# Mutating a minibinder against a SixA phosphatase

The starting design was a helical minibinder of 93 residues, set against a SixA phosphatase family protein from Jannaschia.

Target sequence: MKLIFLRHAHAKHGGVDFDRPLKRAGHDEAARLGQWLRAQDHVPTRILCSAARRTRETAAALDLPAAEIAYRDDLYGATATKIDTLATPAPGETLMIVAHNPGICEAAHAALRRPPDHLRFAAFPPCACLVVDAADGLPGRCLAFVVPGDF

Starting binder: IERLKRILSRYMSEEEYEYVLYYAERYLKYIRRRSSGGGFSPSEEVIIMIDLVINFLEEMRPGGFEDYGDKFDRFEDKLEDILEEEIEELENQ

Backbone model:
């Protein structure tokens, strides 16, 4: 059982927040993350994705067609508590959650017994991705934490 | 910190960037208390501070500042470039 916490990639500013699209650089970094996930064998079987445009576009850019994606309004601006409630992988499952700060950052911090030795983990920047071994429950062990530039 | 203030002052009022920096510095202080090994080097703290400023700008759109749209996109890109430069400098130490 694994959990993957992903913050959406870099999005454009302006307009209605729910409808903000990714920047071109955001599409590119999400595509590279998808390649990295496949290469490391961290491919989710199921994705829970906020219904906001920037999170939907992030998930699409990952190019993980075998994953079952559910778009959820309640992940838009979700608290860490809400995310933690949804973070329930089945045995043998790899569950990915695509959401927003501060909730996704706080949920990721709460999911680990010990934070990784990665400088960027504190702020959990756009397209930050945490992979957690949840086989023995939560809080679990960090398998990987990567940000753009690492992949 | 003084370099970051100068950069921020080009895009927002003193009141606005002082609030942003106050919030980022408080969170950095929290991180320091959680560190068991003696904290972060000055170079590492610069990187963390820039990251926190970017986070705060991302979160403040609806009620914090005027919406400049394209100006904020360019400003964030500049902060990301500075962040990448600082990481490269750290890696070359």

The binder's third helix lay across the target's Leu119, Arg120 and Ala123 and brought polar side chains to Arg7, Arg20 and Asn101. Its fourth helix ran along the target's His10, His13 and Lys23 and on to Arg120.

All structures and outcomes here came from computation, not from binding measurements. Each mutant was built on and compared with the baseline, the best design up to that point.

## 1. Y27M

Y27M raised predicted affinity and became the baseline. Neither tyrosine nor methionine at this second-helix position steadily touched the target. Elsewhere, binder Arg34 met target His109 and binder Asp67 hydrogen-bonded to the target's Gly14 backbone, so the benefit may have been indirect.

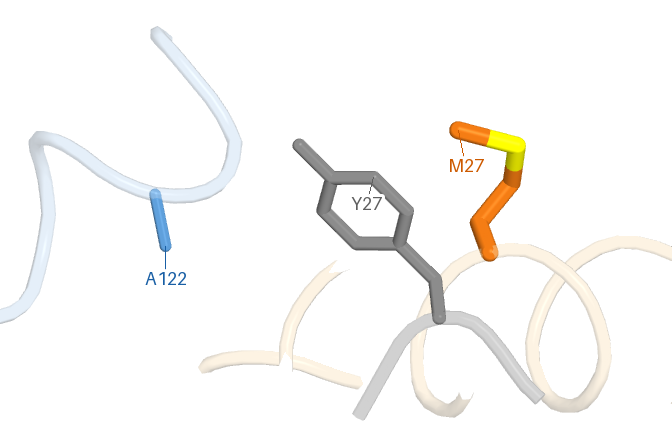
Y27M near target Ala122, with the old side chain gray, the new one orange and target residues blue. In every panel, a dashed line is a polar contact in that particular model; the text counts only contacts that most of the models share.

## 2. I31W, D51S, E80F

Predicted affinity fell sharply with I31W, D51S and E80F, and the binder could no longer be placed reliably. Binder Ile31 had rested on target Ala122, Asp51 had formed a salt bridge with Arg120, and Glu80 had hydrogen-bonded to Hi​s10. Added bulk or lost polar pairing could each have been responsible.

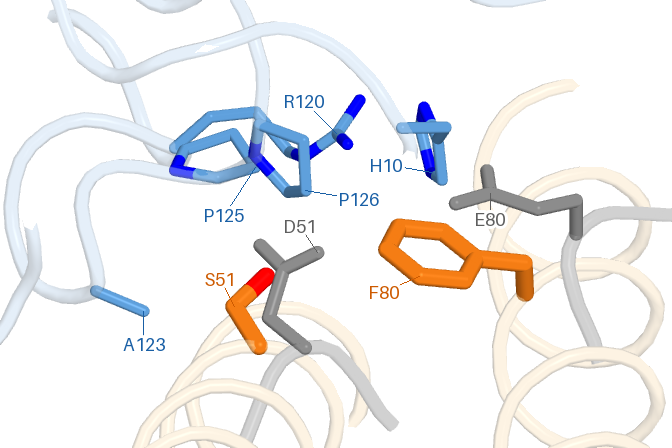
D51S and E80F with target His10, Arg120 and Ala123.

## 3. E59D

E59D was expected to reduce affinity. Binder Glu59, in the third helix, had paired with target Arg7 and touched Asn101. The shorter aspartate kept both and added hydrogen bonds to His8 and the Asn101 backbone, so the contacts did not explain the loss.

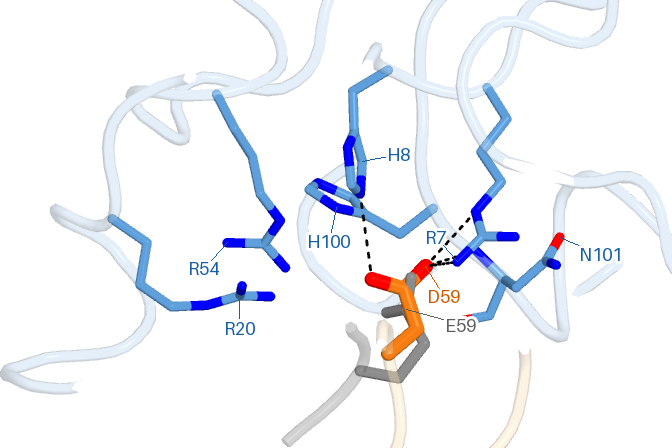
E59D among target Arg7, His8 and Asn101.

## 4. S35Y, F72M, K78E

With S35Y, F72M and K78E, predicted affinity rose, and all three were kept. Binder loop residue Ser35 had made no lasting contact, whereas tyrosine reached target Pro115 and Ala122 and hydrogen-bonded to His109. Binder Met72 touched target His13 as phenylalanine had, and position 78 stayed clear. The tyrosine was the likeliest contributor, though it was not tested alone.

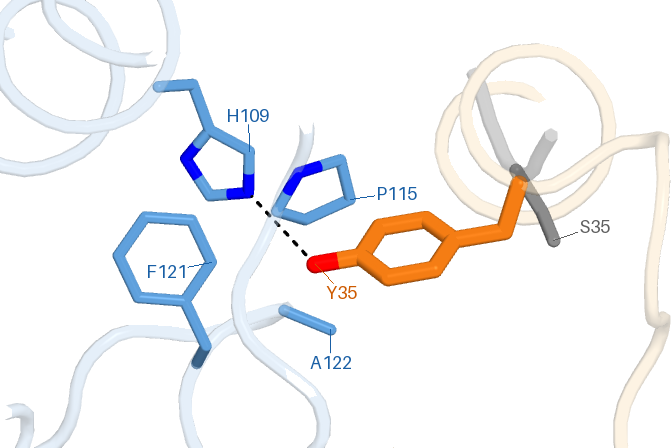
S35Y beside target His109, Pro115 and Ala122.

## 5. E44W, L90Y

E44W and L90Y were expected to reduce affinity greatly, and no dependable model of the complex emerged. Binder Glu44 had leaned against target Leu119, which binder Leu90 only grazed. Two aromatic rings may have crowded that spot.

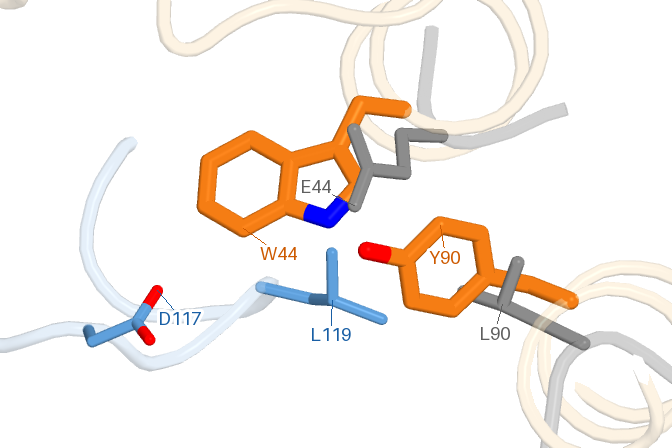
E44W and L90Y near target Asp117 and Leu119.

## 6. N55S, M72I, L90K

The combination of N55S, M72I and L90K lowered predicted affinity steeply. Binder Asn55 had hydrogen-bonded to target Arg7 and the Ala123 backbone; the shorter serine kept Arg7 but exchanged Ala123 for Asn101. Binder Ile72 still touched target His13, and Lys90 lay against Leu119. The binder also lost its Glu58 salt bridge to Arg20 and its Tyr35 contact with Ala122, leaving several possible causes.

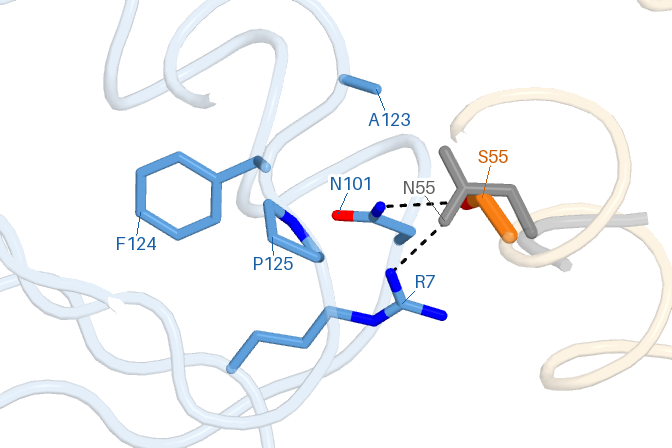
N55S with target Arg7, Asn101 and Ala123.

## 7. E58D, D67I

E58D and D67I were expected to enhance affinity, and both entered the baseline. Binder Glu58, in the third helix, had paired with target Arg20. Aspartate bridged both Arg7 and Arg20 and hydrogen-bonded to His8, while neighboring Glu59 let go of Arg7 and His8. Binder Ile67 gave up a hydrogen bond to the target's Gly15 backbone. The shorter acid at 58 probably fitted this basic site better, although the two mutations were not separated.

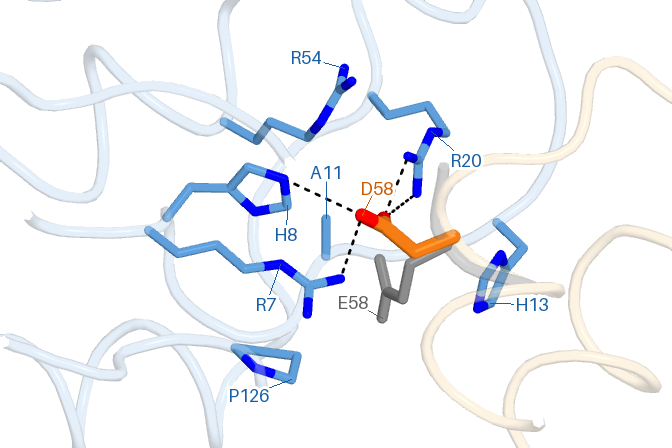
E58D among target Arg7, His8 and Arg20.

## 8. K5F, Y30F, G63K

Predicted affinity rose with K5F, Y30F and G63K, which were carried forward. Binder positions 5 and 63 had no steady partner before or after, and Phe30 merely brushed target Glu106. Binder Tyr68 newly settled against the target's Gly14 and hydrogen-bonded to the Gly15 backbone, suggesting an indirect effect.

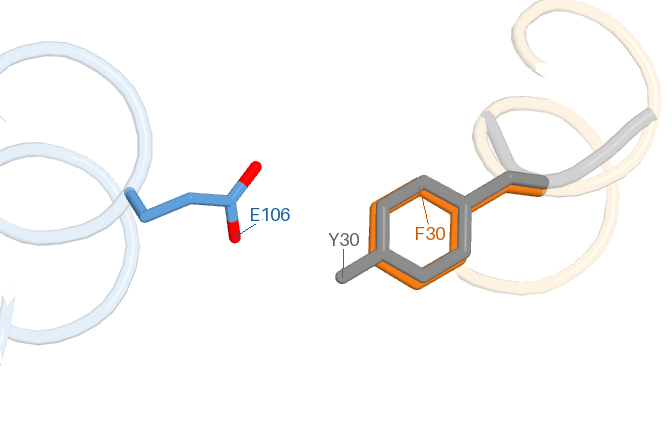
Y30F near target Glu106.

## 9. D51E, E59D, P62G

A large drop in predicted affinity followed D51E, E59D and P62G. Binder Glu51 preserved the salt bridge to target Arg120, but Asp59 only skimmed Asn101 and Pro102. Position 62 stayed off the target, though glycine may have loosened its loop. Binder Arg34, Tyr35 and Tyr68 each lost a contact, hinting at a wider shift.

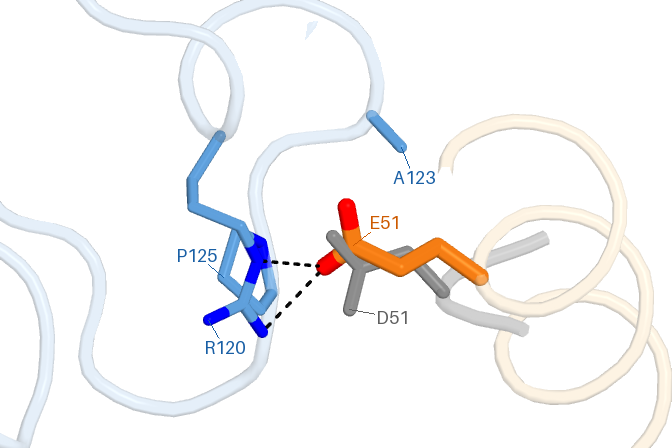
D51E with target Arg120 and Ala123.

## 10. D58W

D58W alone made predicted affinity fall sharply. The binder's tryptophan lay against target Ala11, His13 and Arg20, but the salt bridges to Arg7 and Arg20 and the hydrogen bond to His8 disappeared. Binder Arg34 also lost its polar links to target Glu106 and His109. A large neutral ring was apparently a poor substitute for a charge between arginines.

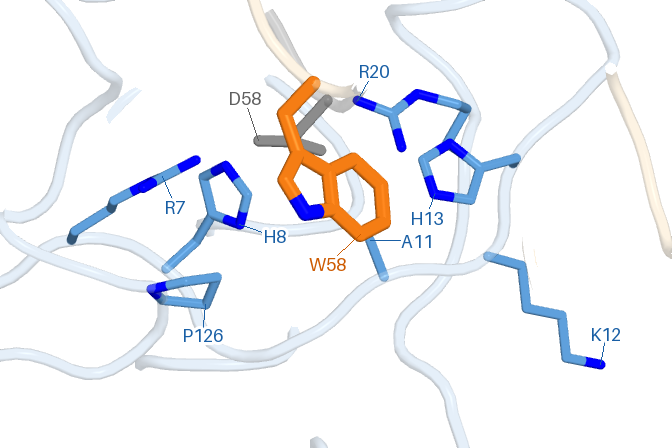
D58W with target Arg7, Ala11, His13 and Arg20.

## 11. F40A, I47R, D73S

F40A, I47R and D73S brought predicted affinity far down and left the binder's position uncertain. Binder Phe40 and Ile47 had both covered target Leu119, while Asp73 had hydrogen-bonded to the His13 backbone and touched Lys23. Shrinking one hydrophobic side chain and charging another plausibly spoiled the Leu119 patch, but D73S may have contributed.

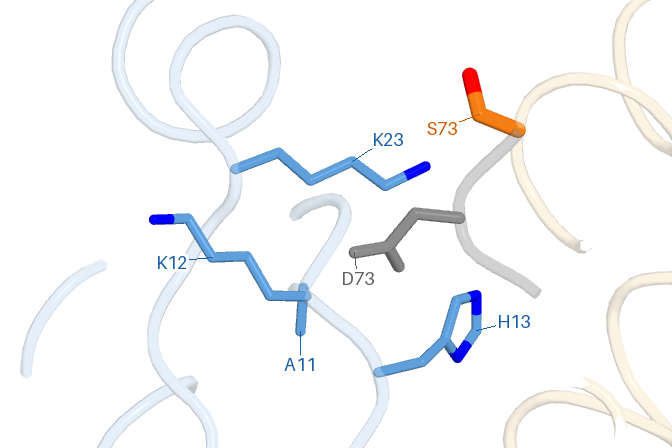
D73S near target Lys12, His13 and Lys23.

## 12. D58Q, E59D

Together, D58Q and E59D were expected to reduce affinity. Binder Gln58 traded its salt bridges for hydrogen bonds to target His13 and the Ala11 backbone. Binder Asp59 took over the pairing with target Arg7, Arg20 and His8 and also reached Arg54. Even so, moving the charge pairing one position along did not match the baseline.

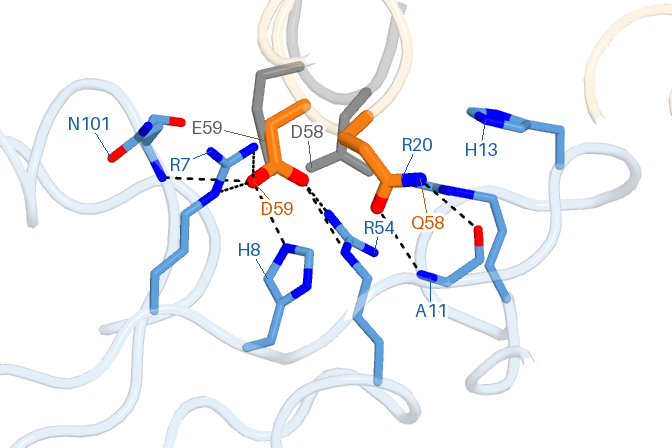
D58Q and E59D among target Arg7, His8, Arg20 and Arg54.

## 13. D58Q

Predicted affinity also fell with D58Q by itself. The binder's glutamine kept the backbone hydrogen bond to target Arg20 and reached Ala11 and His13, but could form no salt bridges and lost His8. As with tryptophan, the result pointed to a need for negative charge here.

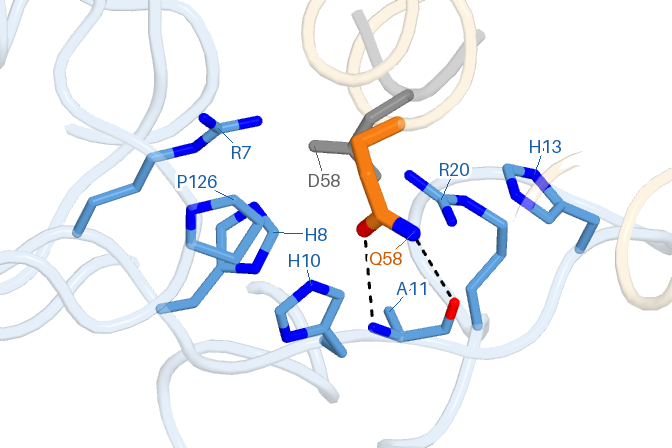
D58Q with target Arg7, Ala11, His13 and Arg20.

## 14. E44Q, Y68P, E80K

E44Q, Y68P and E80K left predicted affinity essentially unchanged and were not kept. Binder Gln44 still touched target Leu119, whereas Pro68 lost hold of Gly14 and Gly15. Binder Lys80 stayed against target His10, replacing the hydrogen bond there with a salt bridge to Glu29. Either these positions were tolerant or gains offset losses.

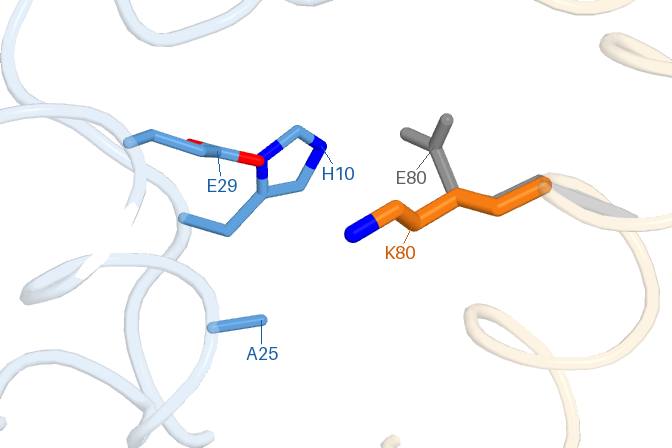
E80K between target His10 and Glu29.

## 15. E44L

The single mutation E44L was expected to reduce affinity substantially. The binder's leucine touched target Leu119 as glutamate had, but binder Phe40 lost that contact, and Arg34 lost its polar links to target Glu106 and His109. Although pairing two leucines looked chemically reasonable, the branched side chain may have disturbed the surrounding fit.

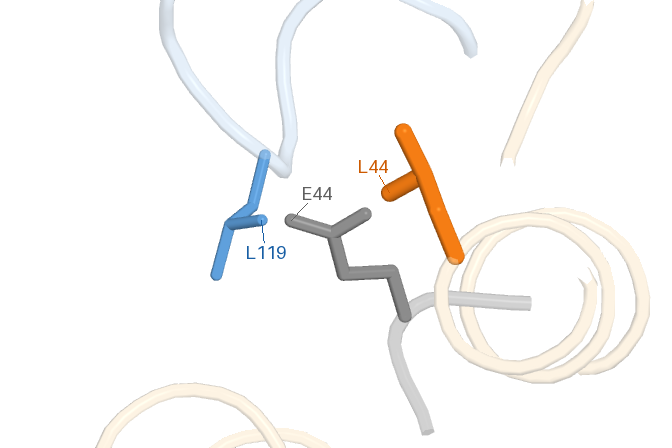
E44L beside target Leu119.

## 16. F40W, D51E, N55S

Predicted affinity fell with F40W, D51E and N55S. The binder's Trp40 touched target Ala122 instead of Leu119, and Tyr35 lost Ala122. Binder Glu51 retained Arg120, while Ser55 bonded to Asn101 in place of Arg7 and the Ala123 backbone. Binder Arg34 again lost its polar links. No single mutation could be blamed.

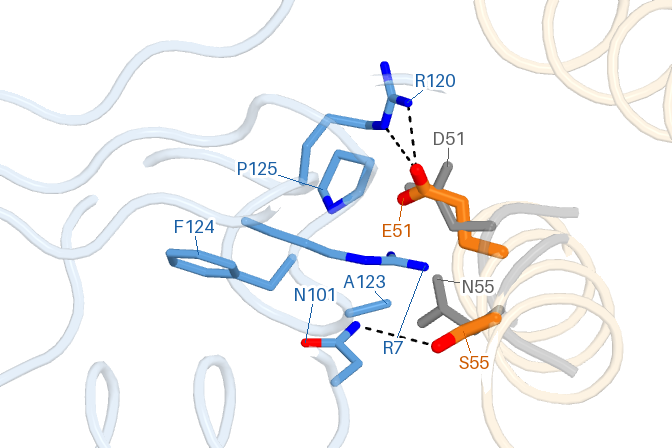
D51E and N55S with target Arg7, Asn101, Arg120 and Ala123.

## What this target wants

Mutant 8 was the best design overall, with a confidently modelled interface and far higher predicted affinity than the start. It carried K5F, Y27M, Y30F, S35Y, E58D, G63K, D67I, F72M and K78E.

Final binder: IERLFRILSRYMSEEEYEYVLYYAERMLKFIRRRYSGGGFSPSEEVIIMIDLVINFLDEMRPKGFEIYGDKMDRFEDELEDILEEEIEELENQ

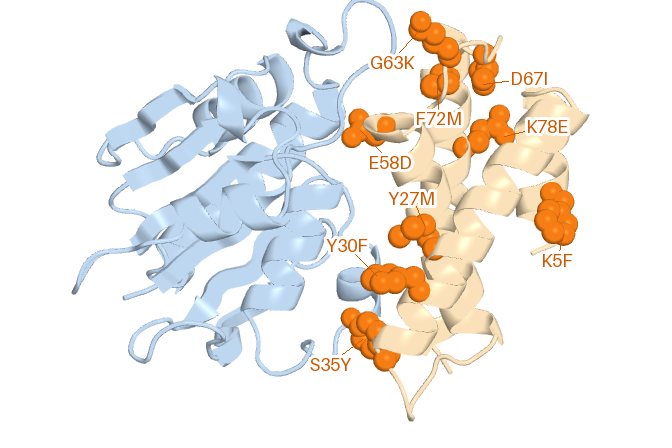
The final complex, with the target pale blue, the binder pale orange and side chains that differ from the start as orange spheres.

The predictions favor a short acid at binder position 58, between target Arg7 and Arg20, where both neutral replacements did worse. Beside it they favor Glu59 over aspartate, for reasons the contacts left unclear.

Around target Leu119, they favor hydrophobic Phe40, Ile47 and Ile48 with a polar side chain at 44, either glutamate or perhaps glutamine. Binder Ile31 and Tyr35 covered target Ala122, Asp51 paired with Arg120, and Asn55 linked Arg7 to the Ala123 backbone. Along the fourth helix, the acids Asp73, Glu76 and Asp77 met target His13 and Lys23. Apart from position 44, those changed in this group were changed only in combinations, so their individual importance is less certain.

The predictions argue against removing the charge at 58, placing leucine at 44, or adding several bulky rings to already filled sites. They also caution against disturbing the links from binder Arg34 to target Glu106 and His109, whose loss accompanied several drops in predicted affinity.